# Mutating a minibinder against fungal D-lactate dehydratase

The target is D-lactate dehydratase, an enzyme from fungi. The site considered here combines a loop with neighboring helices and presents charged, polar and hydrophobic side chains.

Target sequence: MNKKALILLADGAEEMEFTIAVDVLRRAQVEVLVAGVALKEPTVAHCSRGVKIVPDVEFAHQNMSWNPSDFDAVIIPGGIAGATTLKDNKDVQKLVSLFYEQRKVVGFICAGTLVAKSSGIPKGHKVTSYPAVKDQLTDTYEYSEDRVVVDQNVITSRAPGTAFLFALTLVEELVGKDVADKLKGDMMTASAL

The starting minibinder, 63 residues long: SKGRTGEEEARIIREIKRSLDMIRFLSLLLEDEDDPNVTEESRRDIIRQIRENAAEIAALLAA

The predicted pose of the binder on its target:
């Protein structure tokens, strides 16, 4: 059976981080569901640089068409405004906490790492983030400036420029190193990511 | 439930776990009365979904 990932998308999301994660995961035969969160226009996310994205579903309780149990990973893109919306959403906090406790992959990039803290992911994990939010994380986590940090099921990264390595690391954790290496070749990624 | 293959039993167990995990998530949403995302309407829908998942488990156990 294919692995499945849930990616959350709020207005103000960093569209490169979001899109690269979705694209790379789908190339790896990971099924990806895009769930819009608290969108001002319910069917369209307005990303941080003006790209408009139509999610697959709404992140809402009523007539829920998706089940958290179906997913092996939850992925949180950056963008300060988007990450703040996700960080402050109590339902997002509960979902991320549940995935972490179930030992599923929980991935955060850029400002998205703030969601790890707001969701109660335990103190002491090694993480990275966009530099501007570092001071909000160092009282709780061991901070690293590595481009991608893997600490158990917690995977963090820093910025749009680290998004390929982040996504390929997610592929490695979900489906294996051989698949990730093949994708590096297929996508002609730089030798140093 | 008797006479199932190992693969069929594994599938049924996965489906039961799926419904249990949904109940766990929906229950977490109900615990926080201050959650602005949980309205009176959505609370009723959450409760309905919990019942539906419990019925699914019962059906899987009876098959």
């Amino acid at each position: 059976m294919n692995k499945k990932a849930l990616i959350l998308l709020a207005d103000g999301a960093e569209e490169m981080e979001f899109t690269i994660a979705v694209d790379v995961l789908r190339r790896a035969q990971v099924e990806v569901l895009v769930a819009g969160v608290a969108l001002k226009e319910p069917t369209v996310a307005h990303c941080s640089r003006g790209v408009k994205i139509v999610p697959d579903v709404e992140f809402a309780h009523q007539n829920m068409s998706w089940n958290p149990s179906d997913f092996d990973a939850v992925i949180i893109p950056g963008g300060i405004a988007g990450a703040t919306t996700l960080k402050d959403n109590k339902d997002v906090q509960k979902l991320v906490s549940l995935f972490y406790e179930q030992r599923k992959v929980v991935g955060f990039i850029c400002a998205g790492t703030l969601v790890a803290k707001s969701s109660g992911i335990p103190k002491g994990h090694k993480v990275t983030s966009y530099p501007a939010v570092k001071d909000q994380l160092t009282d709780t986590y061991e901070y690293s400036e590595d481009r991608v940090v893997v600490d158990q099921n917690v995977i963090t990264s820093r910025a749009p420029g680290t998004a390929f390595l982040f996504a390929l690391t997610l592929v490695e954790e979900l489906v294996g190193k051989d698949v990730a290496d093949k994708l590096k070749g297929d996508m002609m990624t730089a030798s140093a990511l | 439930s008797k006479g199932r293959t190992g693969e069929e039993e594994a599938r049924i167990i996965r489906e039961i776990k799926r419904s249990l995990d949904m109940i766990r998530f929906l229950s977490l949403l109900l615990e926080d009365e201050d959650d602005p995302n949980v309205t009176e309407e959505s609370r009723r829908d959450i409760i309905r979904q919990i019942r539906e998942n419990a019925a699914e488990i019962a059906a899987l156990l009876a098959a």

All structures and binding effects here are computed estimates that only experiments could confirm. Each round mutates the parent sequence, meaning the best design so far, and is compared with it.

## L28M

What happens when L28M puts methionine in the binder's first helix? The mutation is predicted to improve binding. The starting design cannot be placed reliably on the target, whereas M28 rests against target K94 and L98. Flexible methionine may fit there better than branched leucine, though there are no earlier contacts to compare. L28M is carried forward.

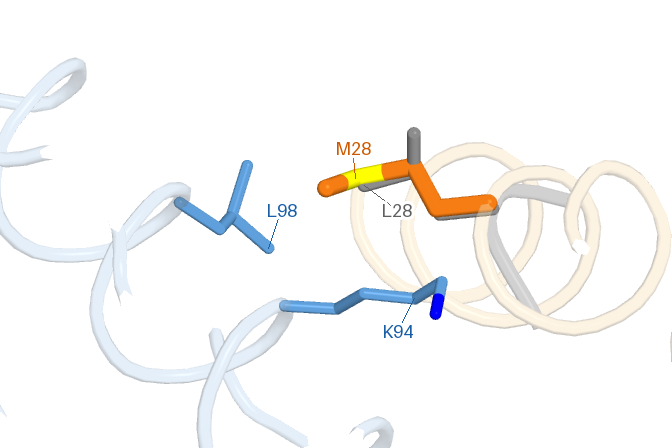
L28M beside target K94 and L98, with the old side chain in gray, the new one in orange and target residues in blue. Here and below, any dashes link polar atoms that lie close in one sampled model; a bond that most other predictions lack is treated as absent in the text.

## R24P

How does R24P, in the same helix, fare? It is strongly disfavored by the calculation. Binder R24 lies against target L98 and forms a salt bridge with E101; with proline, no dependable binding arrangement emerges. Proline removes the charge and lacks the backbone NH needed for helical hydrogen bonding, so both effects probably contribute.

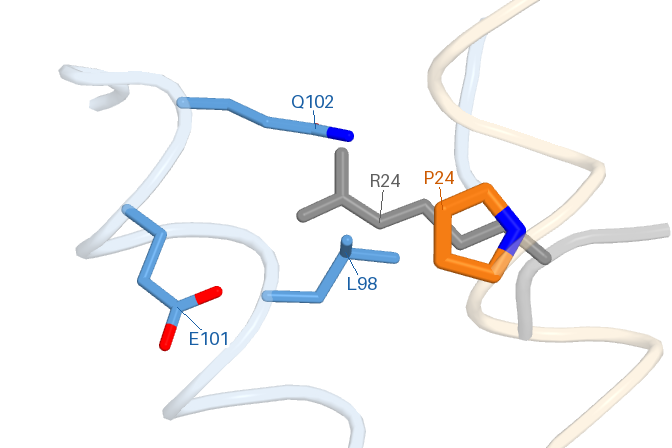
R24P with target L98, E101 and Q102.

## D35Y and S42H

What comes of pairing D35Y in the binder's loop with S42H in its second helix? The pair is predicted to impair binding severely. In the parent sequence, D35 touches target K90 and forms a salt bridge with K94, despite sitting near the negative D91, while binder S42 touches target Q62. The mutant's placement is uncertain. Either ring might crowd the interface, but their effects cannot be separated.

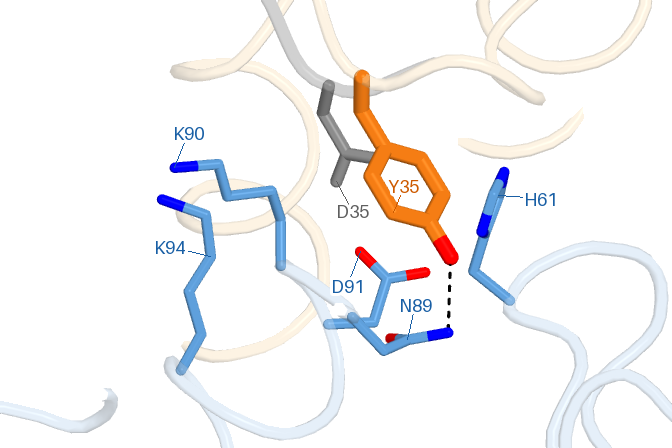
D35Y among target H61, N89, K90, D91 and K94.

## L29I and D35N

What if L29I in the first helix accompanies D35N in the loop? The modelled interface improves greatly. I29 keeps leucine's contacts with target H61 and D91 and also reaches K94. N35 stays against target K90, gives up the salt bridge with K94 and hydrogen bonds to D91.

Replacing repulsion between carboxylates with a hydrogen bond is a plausible benefit, although neither mutation is tested alone. Elsewhere, binder S42 gains a hydrogen bond to target H61, while binder D32 and N37 lose polar contacts. Both mutations join the parent sequence.

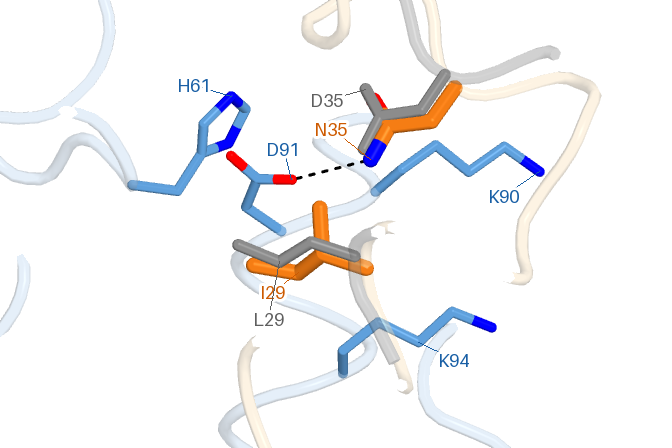
L29I and D35N with target H61, K90, D91 and K94.

## K17I

What does K17I do in the first helix? Predicted binding stays about the same. Lysine and isoleucine each only graze target S69, suggesting that this position is too peripheral for the swap to matter. The parent sequence keeps K17.

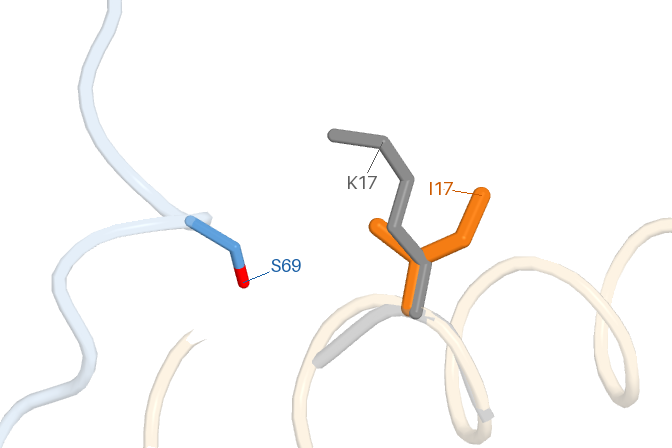
K17I near target S69.

## F25Y

How does the first helix take the added hydroxyl of F25Y? This variant is predicted to bind more tightly. F25 nestles among target M64, P68, K94, L95 and L98. Tyrosine retains these contacts except L98 and adds a hydrogen bond to the backbone of target D91, which may anchor the ring. Binder E41, D45 and R48 also gain contacts with target Q62 or N63. F25Y is carried forward.

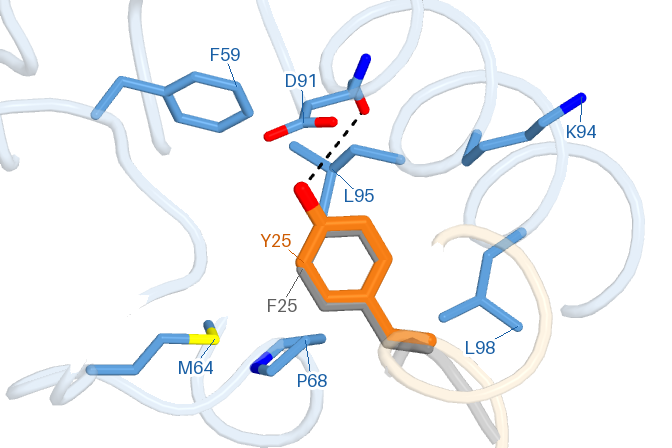
F25Y amid target F59, M64, P68, D91, K94, L95 and L98.

## R48Q

What follows from R48Q in the second helix? The calculation shows no clear preference. R48 hydrogen bonds to target N63, while the shorter glutamine finds no lasting partner. Binder Q49 also loses its bond to the backbone of target M64. These bonds appear dispensable, or are offset by new packing of binder Y25 against target W66. R48 stays.

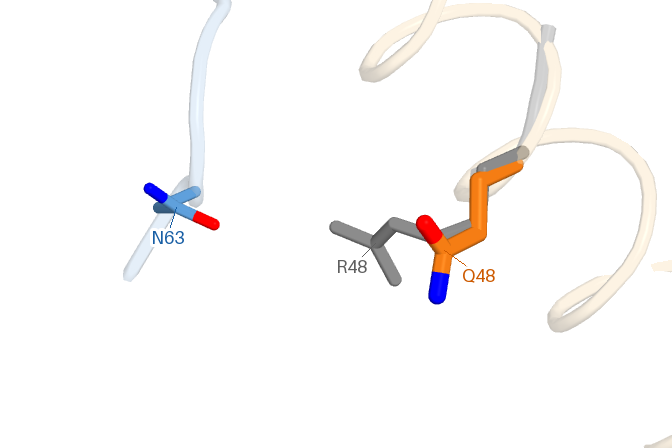
R48Q and target N63.

## Q49L

And Q49L, one position along? The modelled interface deteriorates. Q49 hydrogen bonds to the target backbone at H61 and M64, whereas leucine merely brushes H61. Binder E41 and D45 lose contacts with the same loop. This stretch of target backbone seems to need a polar partner, which a hydrocarbon side chain cannot supply.

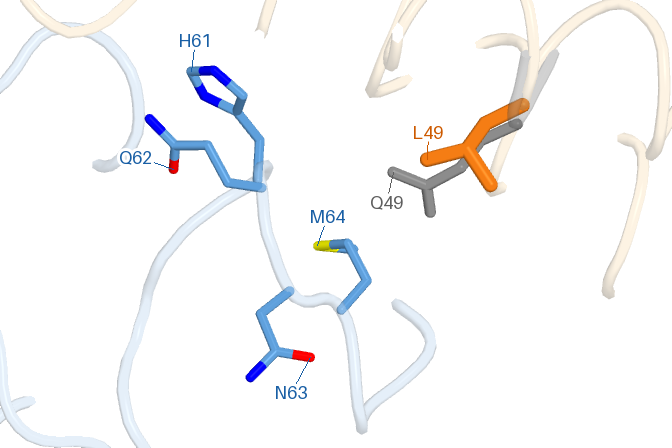
Q49L alongside target H61, Q62, N63 and M64.

## N35W

How does N35W play out in the binder's loop? The mutant is predicted to bind far more weakly. Asparagine touches target K90 and hydrogen bonds to D91, but tryptophan makes no persistent contact. Binder I29 and N37 also lose their packing against target D91, and N37 its bond to target N89. The bulky ring probably unsettles the fit of the surrounding loop.

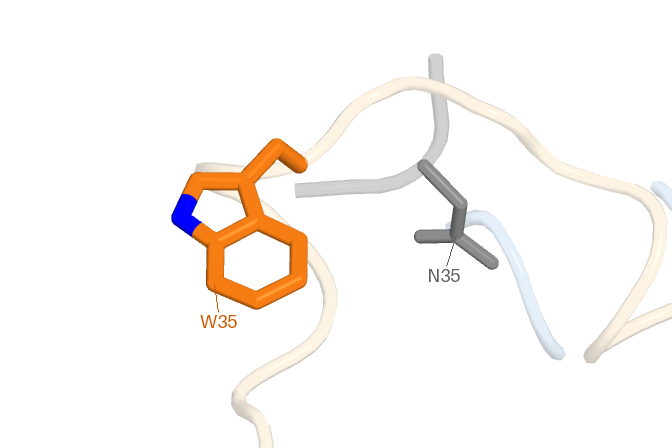
N35W, with the old binder overlaid on the new pose and no target residue near enough to draw.

## R18L

What is the effect of R18L in the first helix? It is predicted to impair binding greatly. R18 lies against target N67 and S69 and forms a salt bridge with D70. Leucine preserves a backbone hydrogen bond to N67 and touches S69 and D70, but cannot pair with the carboxylate. The missing positive charge is the likeliest cause.

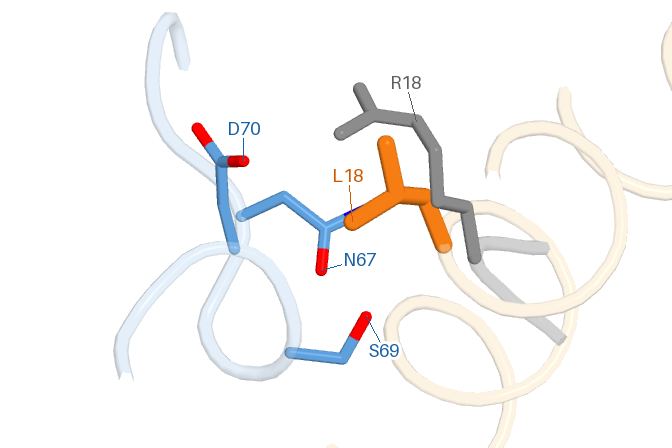
R18L facing target N67, S69 and D70.

## D45N

What happens when D45N removes a charge from the second helix? Predicted binding is essentially unchanged. Both residues touch target Q62, but asparagine lacks aspartate's hydrogen bond to the backbone of N63. Binder E41 loses its bond to target Q62 while binder Q49 gains one to that residue's backbone, perhaps compensating. D45 is retained.

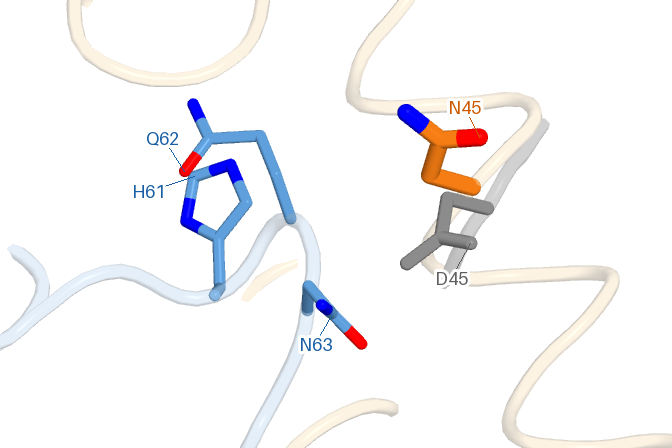
D45N with target H61, Q62 and N63.

## D21A and S42N

How do D21A and S42N, one in each helix, fare together? The calculation disfavors them. A21 still touches target S69 but lacks aspartate's hydrogen bonds to S69 and Q102. N42 rests against target H61 and Q62 without serine's hydrogen bond to H61. Both positions exchange polar bonding for simple contact, and either could be responsible.

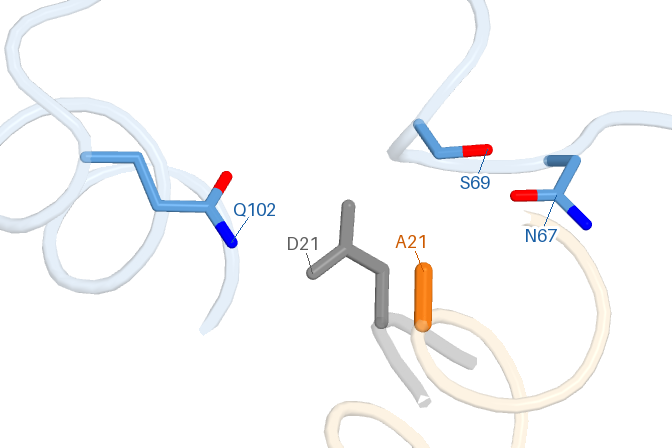
D21A near target N67, S69 and Q102.

## S42A

What about S42A on its own? The modelled interface deteriorates sharply. Serine both touches and hydrogen bonds to target H61, while alanine contacts Q62 instead. The hydroxyl therefore seems important, consistent with the paired mutations involving S42H and S42N. The contacts do not clearly explain why alanine alone costs more than D21A and S42N together.

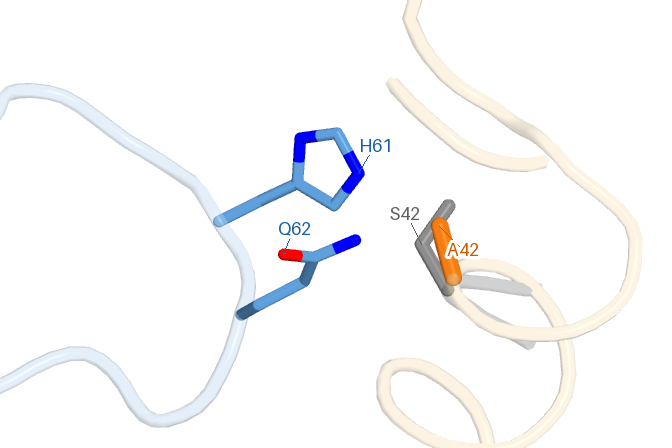
S42A beside target H61 and Q62.

## R48K

How does R48K, which keeps the positive charge, compare? The variant is predicted to bind about as tightly as the parent sequence. Like glutamine, lysine loses the hydrogen bond to target N63 and finds no stable replacement, while binder Y25 again reaches target W66. Position 48 appears tolerant, and arginine remains.

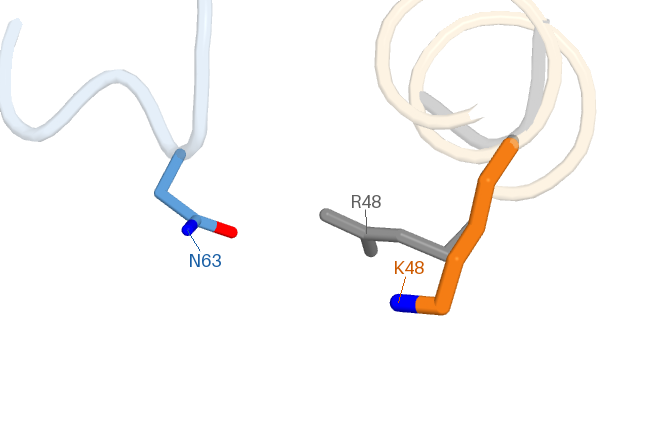
R48K and target N63.

## M22F and N37D

What results from M22F in the first helix plus N37D in the loop? This design is predicted to bind more weakly. F22 touches target M64, N67 and P68, as methionine does. N37 hydrogen bonds to target N89 and lies against D91, whereas D37 instead bonds through its backbone to target H61. Repulsion from D91 is a reasonable suspect, but phenylalanine's bulk may also contribute, since binder R18 and D21 lose contacts with target S69.

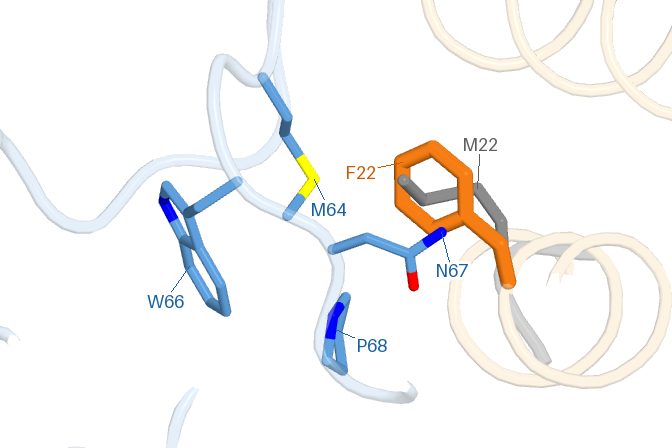
M22F among target M64, W66, N67 and P68.

## The resulting design

The best design in the series comes from round 6. It carries L28M, L29I, D35N and F25Y, and the calculation strongly favors it over the start.

Its sequence: SKGRTGEEEARIIREIKRSLDMIRYLSMILEDEDNPNVTEESRRDIIRQIRENAAEIAALLAA

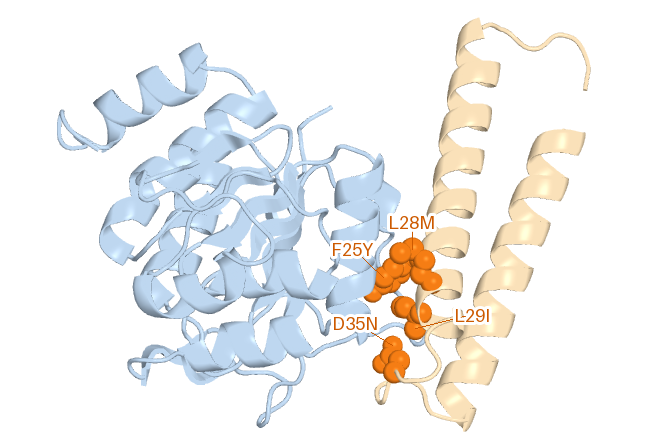
The whole complex, with the target in pale blue, the binder in pale orange and side chains that differ from the start as orange spheres.

## What this target wants from a binder

The predictions favor a largely hydrophobic center on the binder's first helix. Tyrosine at 25 packs among target M64, P68 and L95 while bonding to the backbone of D91, and methionine at 28 covers target K94 and L98. Binder M22 and I29 extend this surface. Beside it, arginines at 18 and 24 pair with target D70 and E101, respectively, and binder D21 bonds to target S69 and Q102.

In the binder's loop, the favored designs place compact, neutral amides at 35 and 37, near target D91. On the second helix, the calculation prefers serine at 42 for target H61 and glutamine at 49 for the target loop's backbone. Positions 17, 45 and 48 tolerate the substitutions tried.

The predictions argue against proline within the first helix, large aromatic rings at 35, and nonpolar replacements at 18, 42 or 49. Negative charge near target D91 also looks best avoided, although that inference rests on paired mutations.